# Minibinder mutations against a DNA gyrase beta-propeller domain

The target is a beta-propeller domain of DNA gyrase from Veillonellaceae.

Target sequence: MTKGNQNIILATKQGMAICFSETDVRPMGRNTRGVRGISLAKDDIVIGADILAPDSQVLTVSEEGFGKRNNVDAYKVQFRGGKGVKNFKITEKTGVIVGVEVVRDTQELILITSNGIVIRTDIESIGIKKGRNTSGVKIQKLEENDKVAALDTISAHGQR

Starting binder sequence: ESLREQFKRNRPVIPRVSEMYVRLFHEEGLSDEQAARLVKRVFRDEVEDEIIDIVFYAHLNMQ

Structure prediction before any mutation:
């Protein structure tokens, strides 16, 4: 019997992503690459993960409310040892990354801001970019001193 | 519960797991194995070991 063999995408605050097979993951201290860790940059952290699926896109959202999608076909699972790739062009305007999710056109995106504002928009309205290292488009203007704090999606069935 | 559902449920804690690992490794100078054991101990009641191992895979392989 095979273990689950799904492809994971994991994203970071500073706009990196890494894609790898679930089967590549080992309990800590058992990494076949050796015990010498290569950490993210000191001010970078993992902010989320999802599972790559066919007919889907990777949505990336920044704290200033910029969002974009990339087709899942833009992400390849590397078999010679995974390496991170740039997944969002961080600028002063965009701020850092707060969320990643694998999405479909039929869904809605819900954003909740630090000030408690709820923003609801159609996933299909968020542009699909060919390049991974891109900043996306502002999904909605935020109030001054407000930032995206959380995101989730609603499936087509959940919308009814 | 699928792995995807675990990611969604653990969304608030994943950054905290990653941040503690970075702090232990970079600021406290622990080995990746020492940091990993401490993170798993701290978070054992909040998040599954499988999720923690996935986060650490990214830390070990990003660069």
């Amino acid at each position: 019997m095979t273990k689950g063999n799904q492809n994971i995408i994991l994203a970071t605050k500073q706009g990196m992503a890494i894609c790898f097979s679930e089967t590549d993951v080992r309990p800590m201290g058992r990494n076949t690459r050796g015990v010498r860790g290569i950490s993210l940059a000191k001010d970078d952290i993992v902010i989320g993960a999802d599972i790559l699926a066919p007919d889907s896109q990777v949505l990336t959202v920044s704290e200033e409310g910029f969002g974009k999608r990339n087709n899942v076909d833009a992400y390849k699972v590397q078999f010679r040892g995974g390496k991170g790739v740039k997944n969002f062009k961080i600028t002063e305007k965009t701020g850092v990354i707060v969320g990643v999710e694998v999405v479909r056109d039929t869904q809605e995106l819900i954003l909740i801001t630090s000030n408690g504002i709820v923003i609801r928009t159609d996933i299909e309205s968020i542009g699909i970019k060919k390049g991974r290292n891109t900043s996306g488009v502002k999904i909605q203007k935020l109030e001054e001193n407000d930032k995206v704090a959380a995101l989730d999606t609603i499936s087509a069935h959940g919308q009814r | 519960e699928s792995l995807r559902e675990q990611f969604k449920r653990n969304r608030p804690v994943i950054p905290r797991v990653s941040e503690m690992y970075v702090r232990l490794f970079h600021e406290e100078g622990l080995s990746d194995e020492q940091a990993a054991r401490l993170v798993k101990r701290v978070f054992r009641d909040e998040v599954e070991d499988e999720i923690i191992d996935i986060v650490f895979y990214a830390h070990l392989n990003m660069q």

All structures and binding effects described here are computed predictions, not measurements.

## Design 1: F7A, K40Y, A58S

Benchmarked against the starting binder, which is the initial template, the F7A/K40Y/A58S variant ranks far lower for predicted binding. In the template, binder F7 on helix 1 rests against target I8, A49, D50 and I51. Binder K40 on helix 2 meets target M28, and binder A58 on helix 3 meets target L10. The variant cannot be placed reliably on the target. Lost hydrophobic packing is a plausible cause, but no mutation can be singled out.

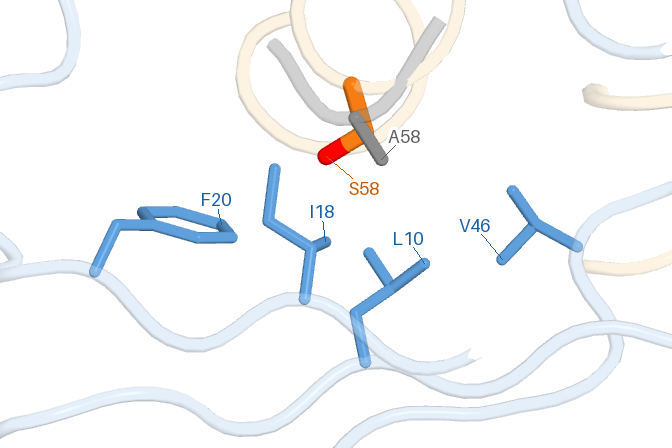
A58S near target L10, I18, F20 and V46, overlaid on the template pose, with the old side chain gray, the new one orange and target residues blue. In every panel, a dashed line is a polar contact in that particular model; a bond that most other predictions lack is treated as absent in the text.

## Design 2: R4K, D53S, L60K

Carrying R4K, D53S and L60K, the modelled complex appears far less stable than the template complex. Binder K4 retains the salt bridge to target D50 but lacks arginine's hydrogen bond to the target V102 backbone. On helix 3, binder S53 gives up packing against target P27 and a hydrogen bond to the target M28 backbone, while binder position 60 stays peripheral. The missing hydrogen bonds may contribute, and the mutations are discarded.

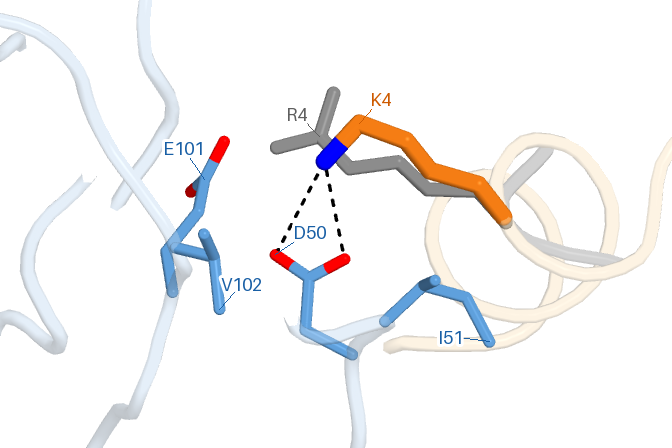
R4K with target D50, I51, E101 and V102.

## Design 3: F7V, D32E, I54W

Together, F7V, D32E and I54W within the binding region are predicted to disfavor binding. Binder V7 still reaches target A49 and I51, but no longer I8 or D50. Binder E32 preserves the hydrogen bond to the target G37 backbone. On helix 3, binder W54 keeps target I8, F20 and V25 and adds L10 and I51. This broader packing apparently fails to offset losses elsewhere, including those of binder L3 and R11.

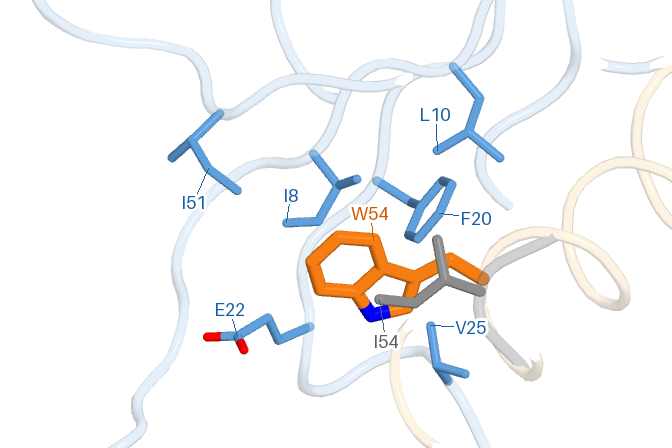
I54W with target I8, L10, F20, E22, V25 and I51.

## Design 4: F56W, A58E, L60I

With F56W, A58E and L60I on helix 3, the binder is expected to bind much less readily. In the template, binder F56 lies against target M28, binder A58 against target L10, and binder L60 only grazes the surface. The variant has no dependable bound arrangement. Placing glutamate's charge beside a leucine could be costly, although the mutations are not tested separately.

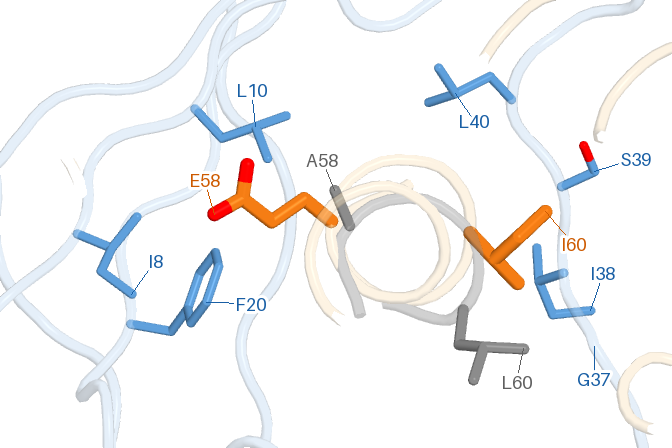
L60I and A58E overlaid on the template pose, with target I8, L10, F20, G37, I38, S39 and L40.

## Design 5: V22N

Compared with the template, the V22N variant ranks higher for predicted binding. Valine at this helix 1 position only brushes target K42 and D44, whereas asparagine hydrogen-bonds to the backbone of target A41 and D44. An amide probably suits this loop because it can pair with exposed peptide groups, which valine's side chain cannot. Binder F25 and G29 also gain backbone hydrogen bonds to target R36. This design becomes the template.

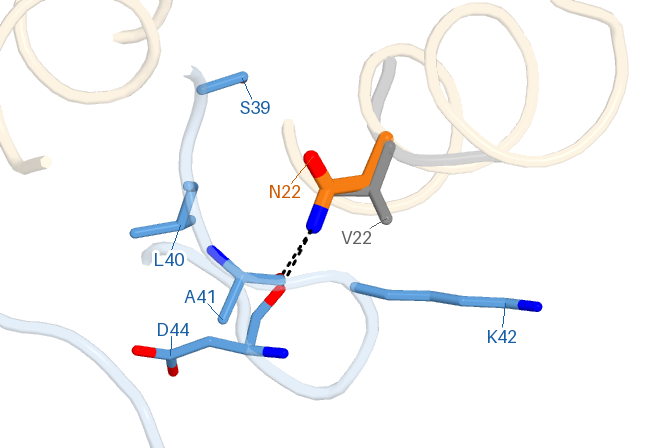
V22N with target S39, L40, A41, K42 and D44.

## Design 6: P12F, E27D, A36Y

With P12F, E27D and A36Y, the computed complex appears much less stable than that of the template. Binder F12 reaches target A150, where proline had no lasting contact, and binder D27 forms a salt bridge with target K42. Binder Y36 lies against target M28, as alanine did. However, binder R11 loses its salt bridge to target E101, and binder F25 and G29 lose interactions with target R36. The local gains seem to come at the expense of the wider fit.

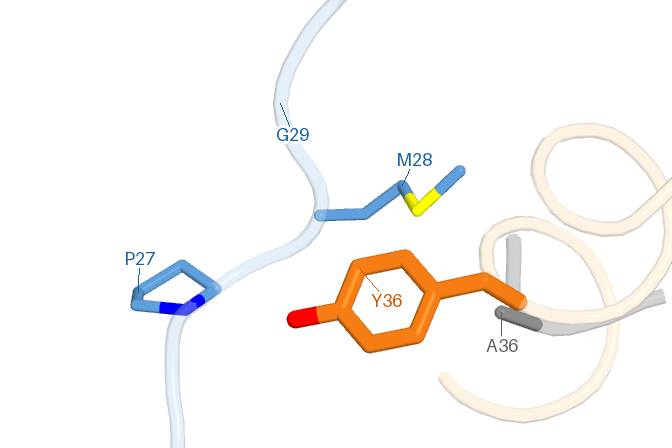
A36Y with target P27, M28 and G29.

## Design 7: A36Y

A36Y alone, on the binding face of helix 2, strongly disfavors binding in the prediction. Tyrosine keeps alanine's contact with target M28, but binder S31 leaves target G34 and V35, and binder E33 loses its hydrogen bond to the target G29 backbone. In this template, the bulky ring may displace the start of helix 2.

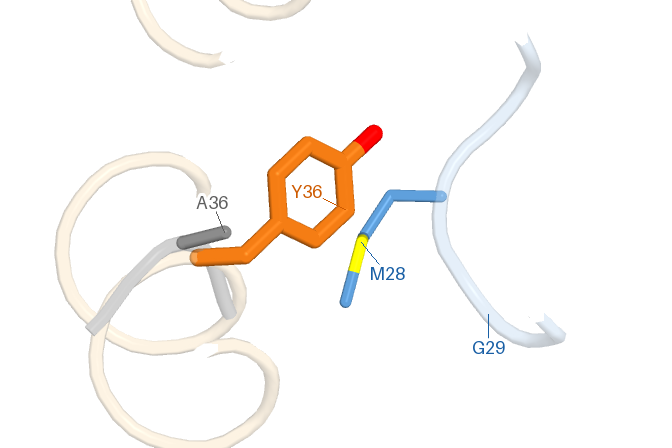
A36Y with target M28 and G29.

## Design 8: A36L

Bearing A36L, the binder is predicted to bind less readily. Leucine loses alanine's packing against target M28 and only skims target G29, while binder F25 and G29 lose interactions with target R36. The penalty is smaller than for tyrosine, but again suggests that this template accommodates extra bulk here poorly. V22N remains the only mutation carried forward.

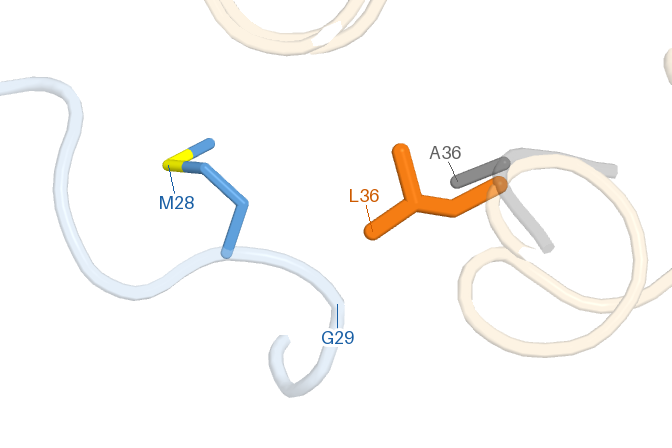
A36L with target M28 and G29.

## Design 9: E27D

Benchmarked against the template, the E27D variant ranks about equally for predicted binding. Glutamate at this helix 1 position hardly reaches target K42, whereas aspartate forms a salt bridge with it. The attraction may be offset by the cost of drawing both charges away from water. The template is unchanged.

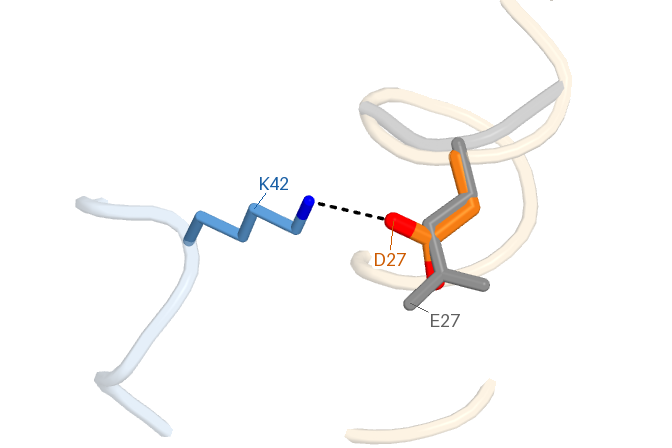
E27D with target K42.

## Design 10: E27D, A36Y, V42K

Carrying E27D, A36Y and V42K, the modelled complex appears more stable than the template complex. Binder D27 again pairs with target K42, but binder Y36 no longer holds target M28. Binder position 42, on helix 2, makes no persistent target contact as either valine or lysine. Binder N22 gains packing and a backbone hydrogen bond with target K42, and binder H26 meets target A41, while binder F25 releases target R36 and S39.

The contacts do not explain why A36Y is now tolerated. V42K may act indirectly, but it is never tested alone. All three mutations enter the template.

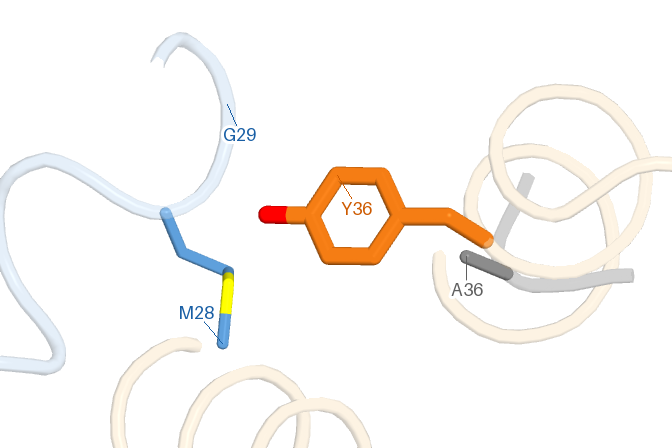
A36Y with target M28 and G29.

## Design 11: Q34E

Q34E on helix 2 has an essentially neutral influence on predicted binding. Neither glutamine nor glutamate engages the target consistently, so the added negative charge presumably has little to attract or repel there. The mutation is not retained.

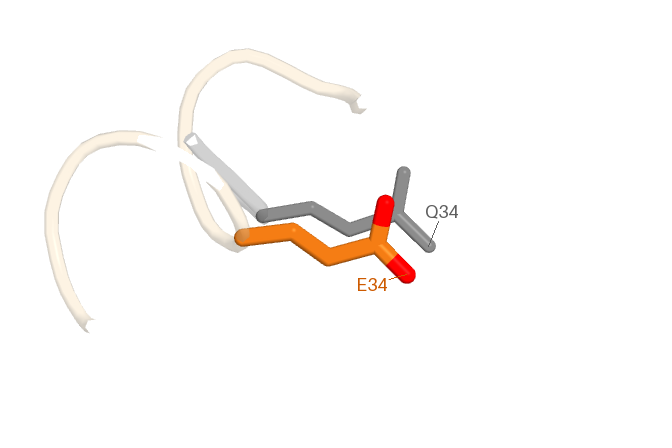
Q34E, with no target residue near enough to be drawn.

## Design 12: R4T

With R4T, the binder is expected to bind less readily. Arginine, near the start of helix 1, packs against target D50 and I51, forms a salt bridge with that aspartate and hydrogen-bonds to the target V102 backbone. Threonine offers only a hydrogen bond to target D50. It likely lacks both the reach and the charge that suit this acidic site, and binder R4 stays.

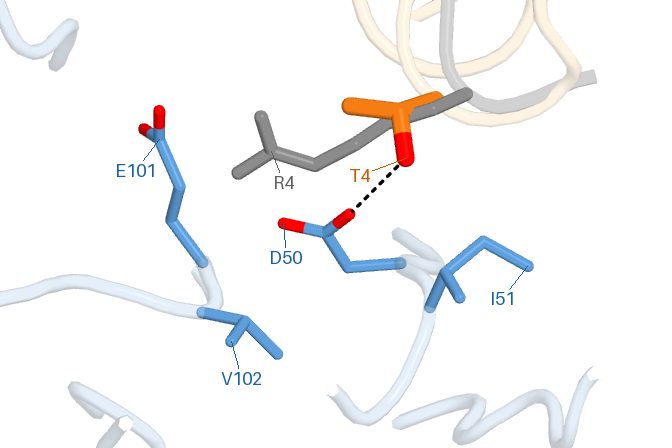
R4T with target D50, I51, E101 and V102.

## Design 13: F7H

Set against the template, the F7H variant ranks far lower for predicted binding. Phenylalanine spans target I8, A49, D50 and I51, of which histidine retains only I51. Binder L3 also loses target I8 and E22, and new polar contacts from binder R4 and K8 do not compensate. The patch appears to favor a large nonpolar ring over a smaller polar one, consistent with the designs containing F7A and F7V.

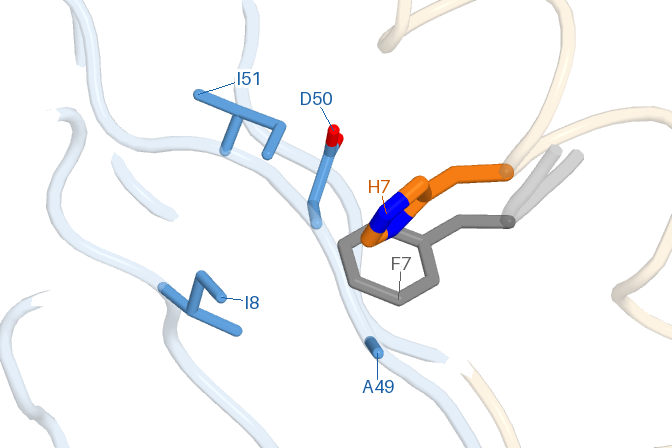
F7H with target I8, A49, D50 and I51.

## Design 14: D27N

Carrying D27N, the computed complex appears about as stable as that of the template. Neutral asparagine forfeits the salt bridge to target K42, and binder P15 loses contact with target I47. As in design 9, this charge pair seems to contribute little. The template keeps D27.

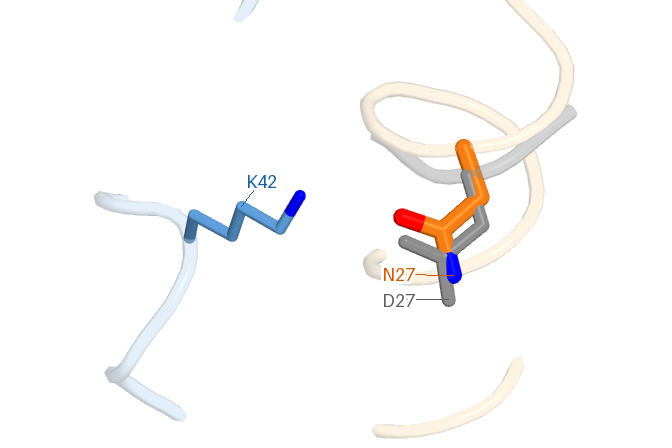
D27N with target K42.

## Design 15: D32N

D32N, at the edge of the binding region on helix 2, is predicted to be roughly neutral for binding. In the current template, binder D32 only grazes target T32. Asparagine makes similarly faint contact with target M28, T32, V35 and G37, so removing the charge probably sacrifices little. The template keeps D32.

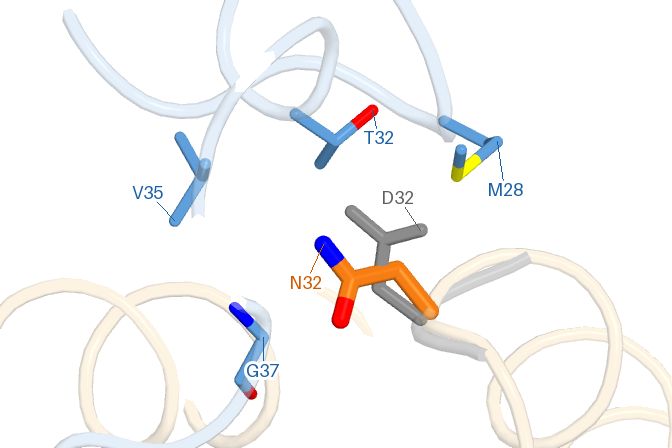
D32N with target M28, T32, V35 and G37.

## Design 16: F56M

Bearing F56M on helix 3, the binder is predicted to bind more readily. Phenylalanine packs against target M28, whereas methionine touches it only lightly, and binder D32 now packs there. Binder N22 gains a hydrogen bond to target S39 while releasing target K42. Binder F25 regains target S39, and binder H26 loses target A41. The slimmer, flexible side chain may let neighboring parts of the interface settle more favorably. F56M is retained.

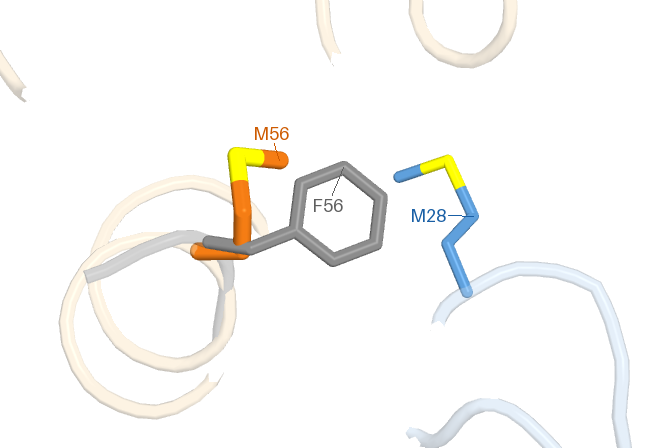
F56M with target M28.

## The combined design: V22N, E27D, A36Y, V42K, F56M

Design 16 is the best overall. It ranks far above the starting binder for predicted binding, and its interface is modelled with confidence.

Final binder sequence: ESLREQFKRNRPVIPRVSEMYNRLFHDEGLSDEQAYRLVKRKFRDEVEDEIIDIVMYAHLNMQ

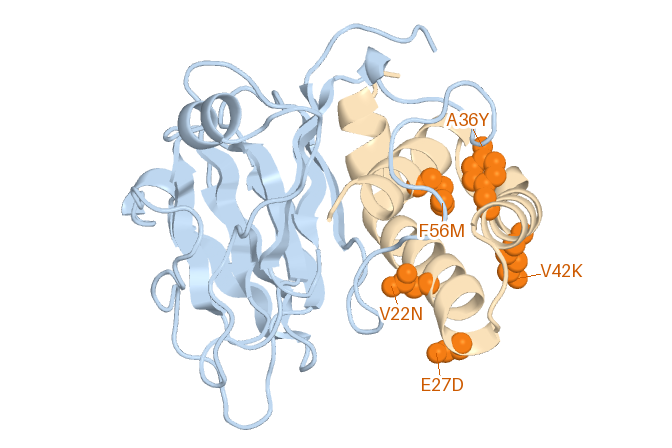
The whole final complex, with the target pale blue, the binder pale orange and side chains that differ from the start as orange spheres.

## What the predictions favor

On binder helix 1, the predictions favor phenylalanine at position 7 against target I8, A49 and I51, and a long, positive arginine at position 4 beside target D50. Binder position 22 benefits from an amide that hydrogen-bonds to the target loop spanning S39 to D44. Binder K8 and R11 complement the acidic patch of target E101 and D152, although neither is varied.

Helix 3 supplies largely hydrophobic packing, with binder I54 and Y57 against target F20 and V25, binder A58 against target L10, and the following loop residue M62 against target M16, I18 and L40. None of these is tested alone. At binder position 56, flexible methionine is preferred to phenylalanine.

The predictions argue against smaller or more polar residues at binder position 7, a short neutral residue at position 4 and, less certainly, polar residues at position 58. Bulk at binder position 36 is unfavorable alone and succeeds only as tyrosine alongside E27D and V42K. Charge changes at binder positions 27, 32 and 34 matter little where tested, so an added salt bridge should not be assumed to improve predicted binding.